# Fitting a helical minibinder to a SigE family sigma factor

This site poses a problem of mixed chemistry: a binder has to cover exposed aromatic and aliphatic side chains while accommodating the charged residues around them. The target is a SigE family RNA polymerase sigma factor from an Actinomycetota bacterium, and the binder is a 63-residue minibinder with two helices joined by a loop. All structures and binding effects here are inferred by computation, not observed.

Target sequence: MSSPPSDPTGPVLVAVEDAPEPFEEFFAREIRSVTGLAYSLTGSMSDAEELAQVAFTDAFRDWDRIGRLERPGAWVRRAVANRAVSRRRRLGTEARAVVRLAARPKGSSGDQPEITSASNQLFALIRNLPARQAQVVALHYWEQCSVAEIAEILGISAGTVKTCLHRGRATLAERLRADTEPHHTSASGAQP

Starting binder: MKSKEIKKLMKEARKRFIDELEKLGSSSIFGSKEARKAFFKILIEYMEDIAEVILMEAKEDEE

Here is the predicted structure of the unmutated complex.
């Protein structure tokens, strides 16, 4: 209740007499996917855990209302997507470099170079997209949300979602190709 | 040209991702350092699949 201004245009509150599902069941079902979404947007496991925890804590505090929404999962995903963008903007020019270093840190350096290089690049590339494009791409690829679902989650038009997805995909592909020019090596695994 | 095949690959990658997440245990990705490391490895493996999907979809968009 203490921070309702983050959802002025969210789903319409419907007064229903049915009790919402128990929060624990909702949490267990959604937590892993939502944390994955948060990681795709922040590039830091500690940041992702924090964003997810905050979103679910807010949902728990107001579960009587949020649990009765048509799509409580969309509410939580919106909260994560918005908080990730706000955190990213506040940390903007500096923190993206720091988050990339944390995403491909020492722990992965030198042990599994193949696994480390490709996957760390994609996370970093997503975070370098314009904020709306990053949100759309993350929801599409991590959550496999449809255009309509993304539009509802983010509160934007389906046309904007399609444009963001198309542009974001093109940018990601361009950067991925620049980092993987030689595709003919036996270890490449690329299957064009 | 192969949009249906690409969607199938993405769906299969997502299924593997979810199956691996279920193996972590029912509720506690924040319960230990080992659980978080295992979760991160699962995310990384999924990212590799998604990178390939993105490249394939982008090629389709250009054609």
């Amino acid at each position: 209740m203490s921070s309702p201004p983050s959802d002025p245009t969210g789903p319409v509150l419907v007064a229903v007499e049915d009790a919402p599902e128990p929060f624990e069941e909702f949490f267990a079902r959604e937590i892993r996917s939502v944390t994955g979404l948060a990681y795709s947007l922040t590039g830091s496991m500690s940041d992702a855990e924090e964003l997810a925890q905050v979103a679910f804590t807010d949902a728990f505090r107001d579960w009587d209302r949020i649990g009765r929404l048509e799509r409580p999962g969309a509410w939580v995903r919106r909260a994560v997507a918005n908080r990730a963008v706000s955190r990213r903007r506040r940390l903007g020019t500096e923190a993206r470099a720091v988050v990339r270093l944390a995403a491909r840190p020492k722990g992965s350096s030198g042990d599994q170079p193949e696994i480390t290089s490709a996957s760390n690049q994609l996370f970093a590339l997503i975070r370098n997209l314009p904020a709306r494009q990053a949100q759309v791409v993350a929801l599409h690829y991590w959550e496999q949300c449809s255009v309509a679902e993304i539009a509802e989650i983010l509160g934007i038009s389906a046309g904007t979602v399609k444009t963001c997805l198309h542009r974001g995909r093109a940018t990601l592909a361009e950067r991925l190709r620049a980092d993987t020019e030689p595709h003919h090596t036996s270890a490449s695994g690329a299957q064009p | 040209m192969k949009s249906k095949e690409i969607k199938k690959l993405m769906k299969e990658a997502r299924k593997r991702f979810i199956d691996e997440l279920e193996k972590l245990g029912s509720s506690s990705i924040f319960g230990s350092k080992e659980a978080r490391k295992a979760f991160f490895k699962i995310l990384i493996e999924y990212m590799e699949d998604i990178a390939e999907v993105i490249l394939m979809e982008a090629k389709e968009d250009e054609e």

Each variant is made from the parent, the best design so far, and compared with it. Substitutions are always in the binder, and target residues are labelled as such.

## Helix 1 and the helix 2 face

The first variant is R14H. In helix 1, R14 hydrogen-bonds to target S33 and the W142 backbone, forms a salt bridge with E143 and lies against Q144. Relative to the parent, R14H makes the predicted interaction stronger. Histidine keeps only the backbone bond and the Q144 contact, while binder F39 gains target R32. A compact, less flexible donor may suit this spot better than a long charged one. H14 is carried forward.

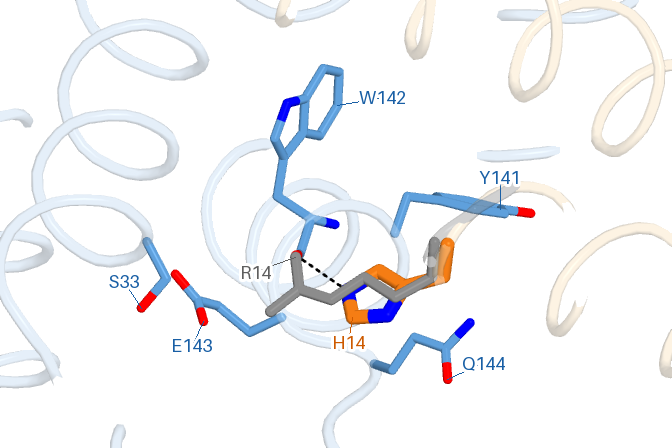
R14H beside target S33 and Y141 to Q144, with the old side chain gray, the new one orange and target residues blue. These views use one predicted model apiece and draw its polar contacts as dashes; the text follows the consensus of the predictions, so the two can differ.

Next come H14T, E48T, L55I and A58E. H14 holds the backbone bond just described. In helix 2, L55 rests on target A173 and L176, E48 grazes target S119, and A58 lies at the edge of target R169, A173 and R177. This binder is predicted to bind far more weakly than the parent. No reliable bound arrangement emerges, so contacts cannot identify the cause. Three new β-branched residues might strain the helices.

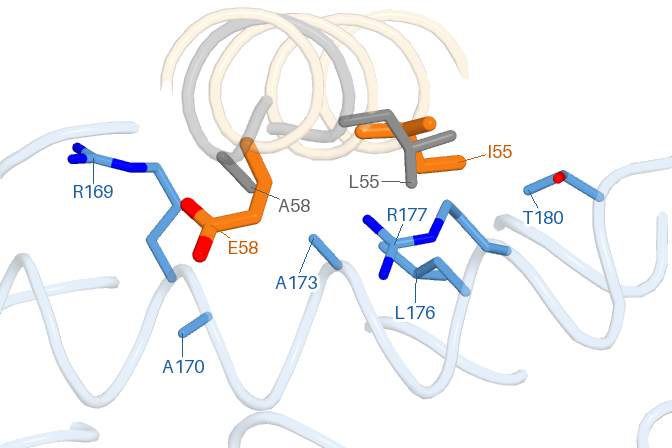
L55I and A58E near target R169, A173, L176 and R177.

A38V alters a helix 2 alanine with no lasting target contact. In its presence, modelled binding appears unaffected. Valine also stays clear of the target, which probably explains the tolerance, although binder F40 loses target M45. The parent stands.

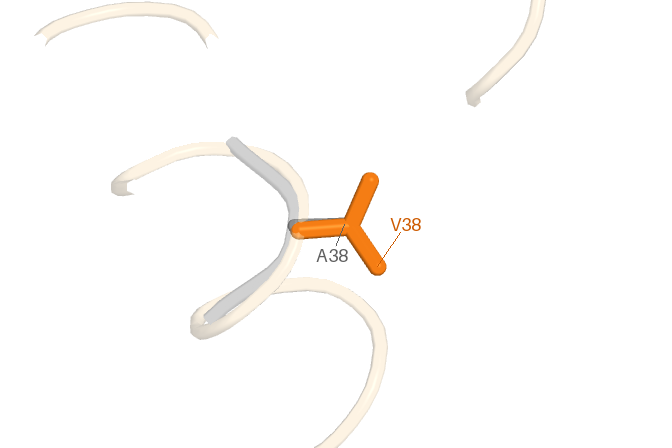
A38V, with no target residue near enough to draw.

M10R, E22D and M47A arrive together. In helix 1, M10 contacts target H140, Y141 and Q144, and E22 barely reaches target R32. In helix 2, M47 sits among target S119, L122, F123 and W142. The variant's affinity is estimated to be higher than the parent's. R10 lies on Y141 and hydrogen-bonds to Q144, D22 forms a salt bridge with R32, and A47 keeps the methionine's partners except L122. Better polar pairing or less crowding could be responsible, but none is isolated. All three join the parent.

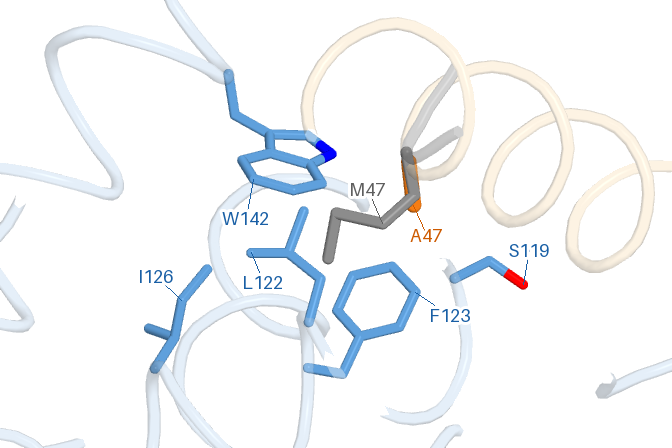
M47A among target S119, L122, F123 and W142.

A51I enlarges a helix 2 residue that touches target L176. Against the parent, the computed result is a tie. Isoleucine adds target A118 and L122, but binder I50 and I54 lose L122, and L55 loses L176. The larger side chain seems to take over its neighbours' packing, and it is not adopted.

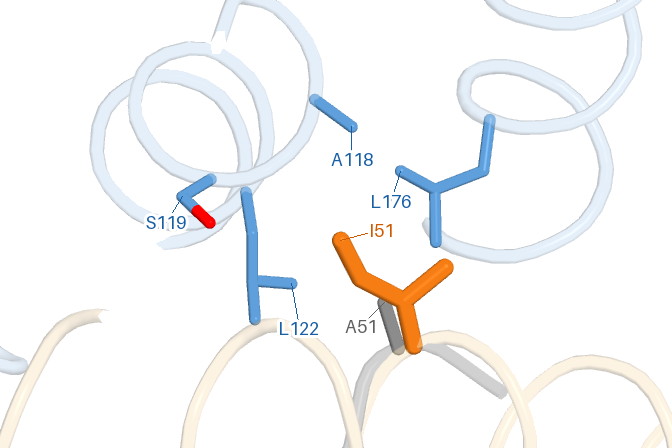
A51I beside target A118, L122 and L176.

A35Y places a ring in helix 2 where alanine has no steady partner. It makes the predicted interaction neither stronger nor weaker. Tyrosine only brushes target R32 and E49, probably burying too little to matter. A35 stays.

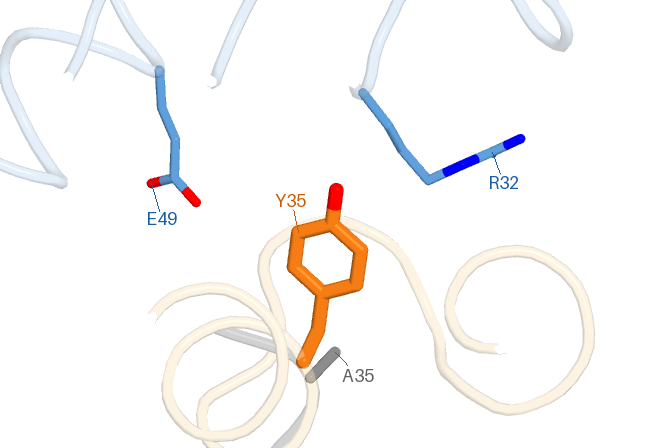
A35Y near target R32 and E49.

## Hydrophobic packing along helix 2

I44A, I50V and A51I reshape the middle of helix 2. I44 contacts target S119 and F123, I50 contacts target L122 and Y141, and A51 contacts target L176. This binder is expected to bind about as strongly as the parent. A44 largely withdraws, V50 keeps its partners and adds target W142, and I51 again reaches target A118 and L122. This stretch seems to tolerate some redistribution of aliphatic bulk. The parent is unchanged.

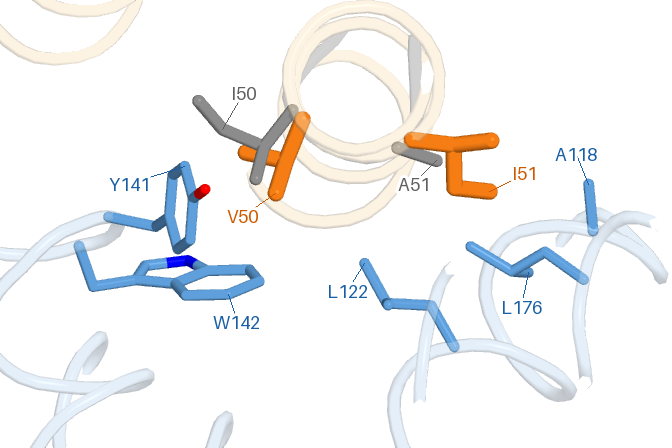
I50V and A51I among target A118, L122, Y141, W142 and L176.

The next variant carries S26G, F39H, A51I and A58I. Loop residue S26 touches target A28 and makes a backbone hydrogen bond to R32, while F39 in helix 2 covers target R32, T35 and M45. A51 meets target L176, and A58 is marginal. With these substitutions, predicted binding appears greatly diminished. G26 loses its hold, H39 keeps its partners and bonds to the R32 backbone, I51 packs as before, and I58 meets target A173. Since A51I is neutral alone, suspicion falls on a looser loop, a more polar ring at 39 or bulk at 58.

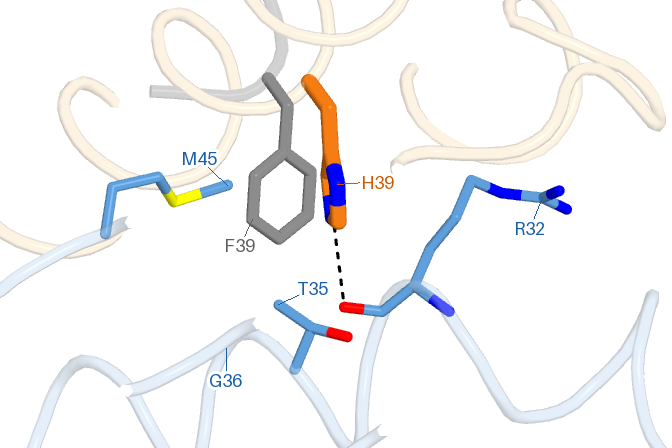
F39H beside target R32, T35, G36 and M45.

F40D, A51L, E57D and D61Y all lie in helix 2. F40 rests on target Y39 and M45, and A51 on target L176. E57 hydrogen-bonds to target Y141, both E57 and D61 pair with target R169, and D61 touches target H166. Affinity is estimated to be far lower than the parent's. D40 hardly reaches M45, whereas L51 adds target L122, D57 keeps its polar bonds, and Y61 hydrogen-bonds to H166 and R169. A carboxylate beside a hydrophobic patch is a plausible cost, though binder H14 also loses its backbone bond.

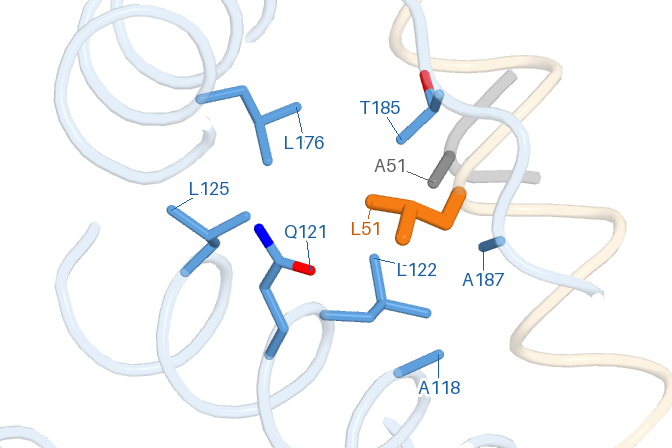
A51L near target L122, L125 and L176.

F17Y, F40M, L43S and E63Q follow. F17 in helix 1 lies on target W142, F40 and L43 share target Y39, F40 also meets target M45, and terminal E63 has no stable partner. The computed comparison favors this variant over the parent. Y17 keeps W142, M40 keeps M45 and S43 still touches Y39. Binder F39 now reaches target Y39 and binder I50 reaches W142, while Q63 remains free. Slimmer neighbours may let F39 settle in, but the credit cannot be divided. All four are carried forward.

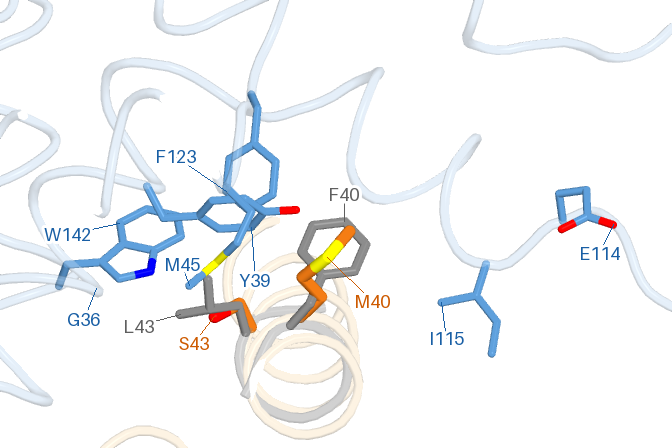
F40M and L43S near target G36, Y39 and M45.

## The connecting loop and the charged edges

G25W, I29K and F30T change the loop, and Y46V changes helix 2. G25 skims target R32, I29 lies against it, and F30 contacts target I31 and E49. Y46 rests on target W142 and hydrogen-bonds to the target Y141 backbone. Relative to the parent, the set makes the predicted interaction much weaker. W25 reaches I31 and R32, but K29 and T30 disengage, and V46 scarcely meets W142. Losing hydrophobic cover in two places, along with the tyrosine's hydrogen bond, is the likely reason.

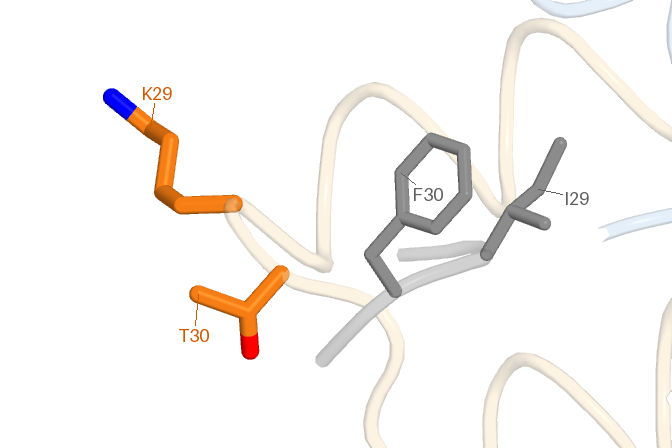
F30T and I29K, with the old binder laid onto the new pose and no target residue near enough to draw.

The next substitutions are D22E, L55Q and D61R. D22 pairs with target R32, L55 covers target A173, L176 and R177, and D61 pairs with target R169. This binder is predicted to bind about as well as the parent. Both salt bridges disappear, Q55 keeps only L176, and R61 puts positive charge near R169. These ion pairs may be worth little, perhaps because water competes for them. Nothing is adopted.

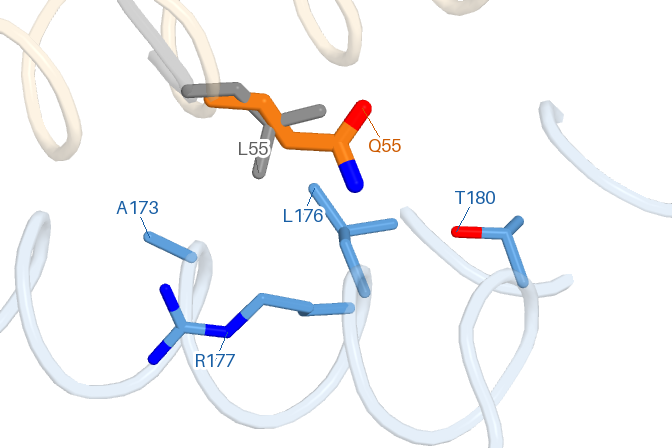
L55Q beside target A173, L176 and R177.

L21A, S26Q and A58L span the binder. L21 in helix 1 lies against target R32 and bonds to it through the backbone, S26 touches target A28, and A58 is barely in contact. In their presence, modelled binding appears diminished. A21 keeps both interactions, Q26 only skims A28 and R32, and L58 reaches target R169 and L172. Binder H14 loses its backbone bond and binder F39 loses target Y39, suggesting a shifted fit whose source is unresolved.

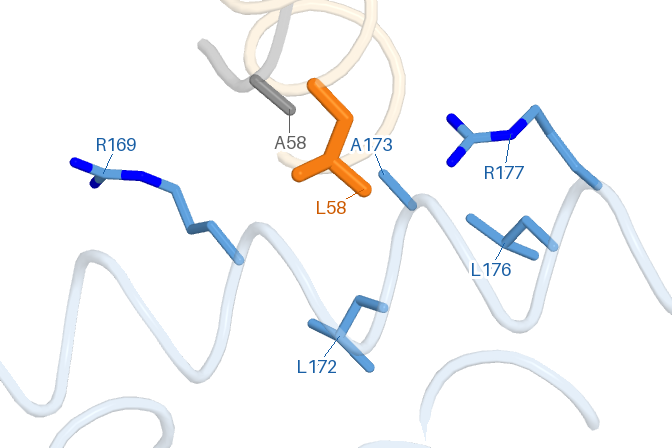
A58L near target R169, L172 and A173.

D22P, F39Y, I54V and D61Y are combined. D22 and D61 form their salt bridges, F39 sits on target T35, G36, Y39 and M45, and I54 in helix 2 contacts target Y141, L172 and A173. Estimated affinity is far below the parent's. P22 and Y61 barely engage, V54 adds target L176, and the new tyrosine at 39 hydrogen-bonds to the target backbone at R32 and G36. Binder S26, I29 and F30 each lose a partner. Proline may distort helix 1, or the added hydroxyl may displace the loop.

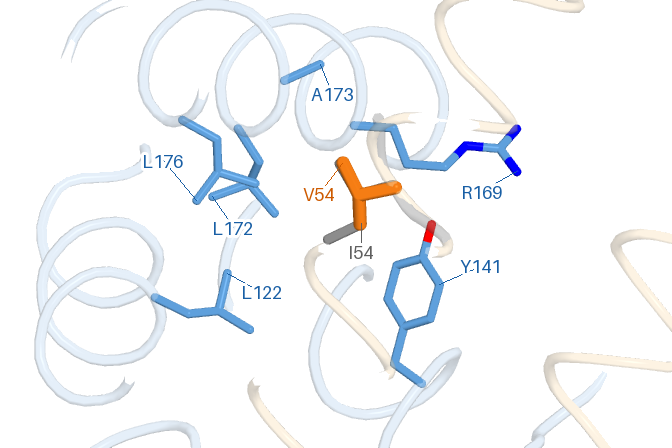
I54V among target Y141, L172, A173 and L176.

K23A, E57A and K59E alter three charges. K23 in helix 1 has no steady partner, K59 in helix 2 grazes target R177, and E57 bonds to target Y141 and R169. The computed result is level with the parent. A23 and E59 remain peripheral, and A57 merely touches R169. The glutamate's polar bonds therefore look dispensable, at least in this combination. The parent stands.

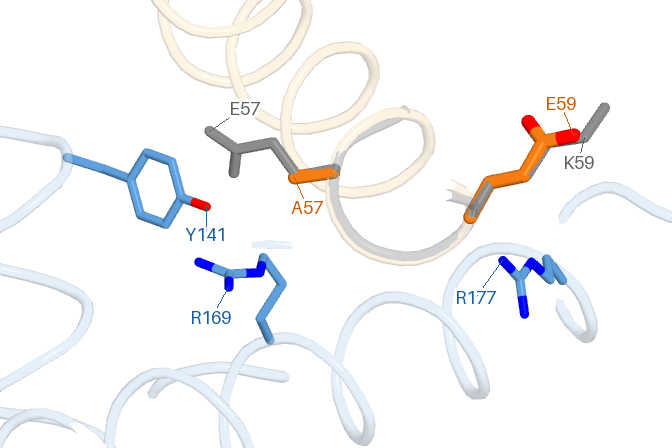
E57A and K59E near target Y141, R169 and R177.

## Side-chain size around target R32 and W142

D22E returns with I29V and M40V. D22 and I29 both engage target R32, and M40 touches target M45. Together they leave the predicted interaction essentially unchanged. E22 again gives up the salt bridge, V29 keeps R32, and V40 contacts target Y39 and M45. Smaller hydrophobic side chains seem sufficient at 29 and 40, but are not carried forward.

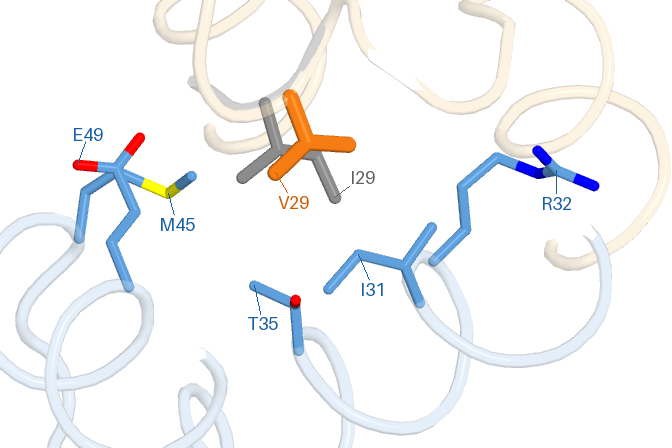
I29V near target I31, R32 and T35.

I18M, D22N and I50F come next. I18 in helix 1 brushes target S33, D22 pairs with target R32, and I50 fits against target L122, Y141 and W142. This binder is expected to bind more weakly than the parent. M18 packs against S33, N22 hydrogen-bonds to R32, and F50 extends to target I126 and V137. The added contacts do not explain the decline. Since losing the salt bridge is tolerated elsewhere, an oversized ring at 50 is one candidate.

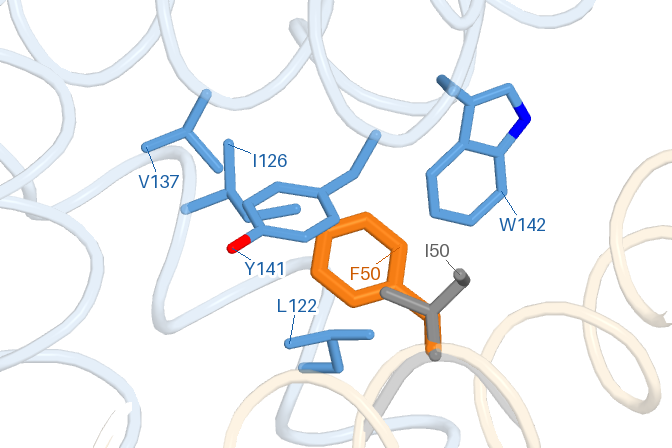
I50F among target L122, I126, V137, Y141 and W142.

Y17D, F39W and D61S are made together. Y17 lies on target W142, F39 occupies the patch around target T35 and M45, and D61 contacts target H166 and R169. With them, predicted binding appears sharply diminished. D17 and S61 lose contact, while W39 keeps all of the phenylalanine's partners. Given the tolerance of D61R, the lost ring at 17 or the larger ring at 39 is the likelier cause.

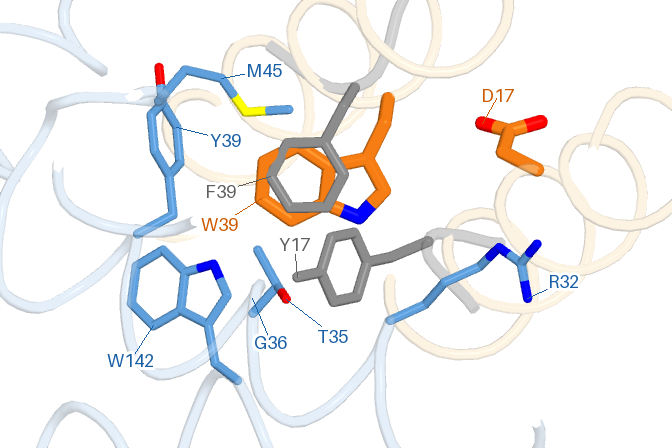
F39W and Y17D near target T35, Y39, M45 and W142.

## What the target wants

The best design carries M10R, R14H, F17Y, E22D, F40M, L43S, M47A and E63Q. It is predicted to bind far better than the starting binder, with a confidently modelled interface.

Final binder: MKSKEIKKLRKEAHKRYIDELDKLGSSSIFGSKEARKAFMKISIEYAEDIAEVILMEAKEDEQ

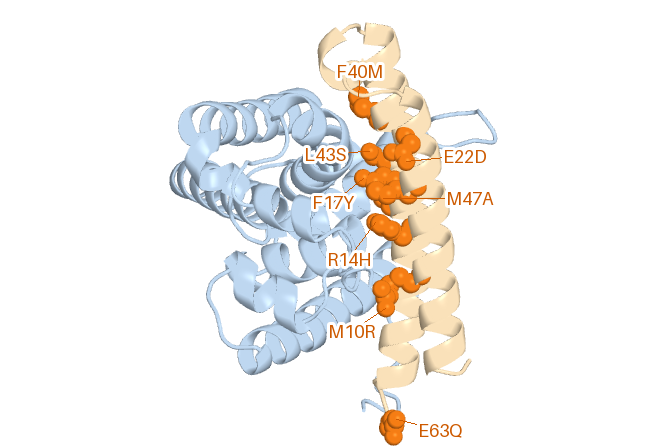
The whole final complex, with the target pale blue, the binder pale orange and side chains that differ from the start as orange spheres.

The predictions favor close packing around target Y141 and W142: histidine at binder 14 for the backbone hydrogen bond, an aromatic ring at 17, tyrosine at 46, and aliphatic residues at 50 and 54. R10 borders this cluster, and small residues suffice at 43, 47 and 51. On the target surface from I31 to E49, they favor phenylalanine at binder 39, a nonpolar residue at 40, and a loop retaining S26 and hydrophobic side chains at 29 and 30. The salt bridges from 22, 57 and 61 appear negotiable.

The models argue against aspartate at 17 or 40, proline in helix 1, polar replacements at 29 and 30, other rings at 39, and extra bulk at 50 or 58. Each warning comes from combined substitutions, so each is tentative. Throughout, added contacts alone are a poor guide to predicted affinity.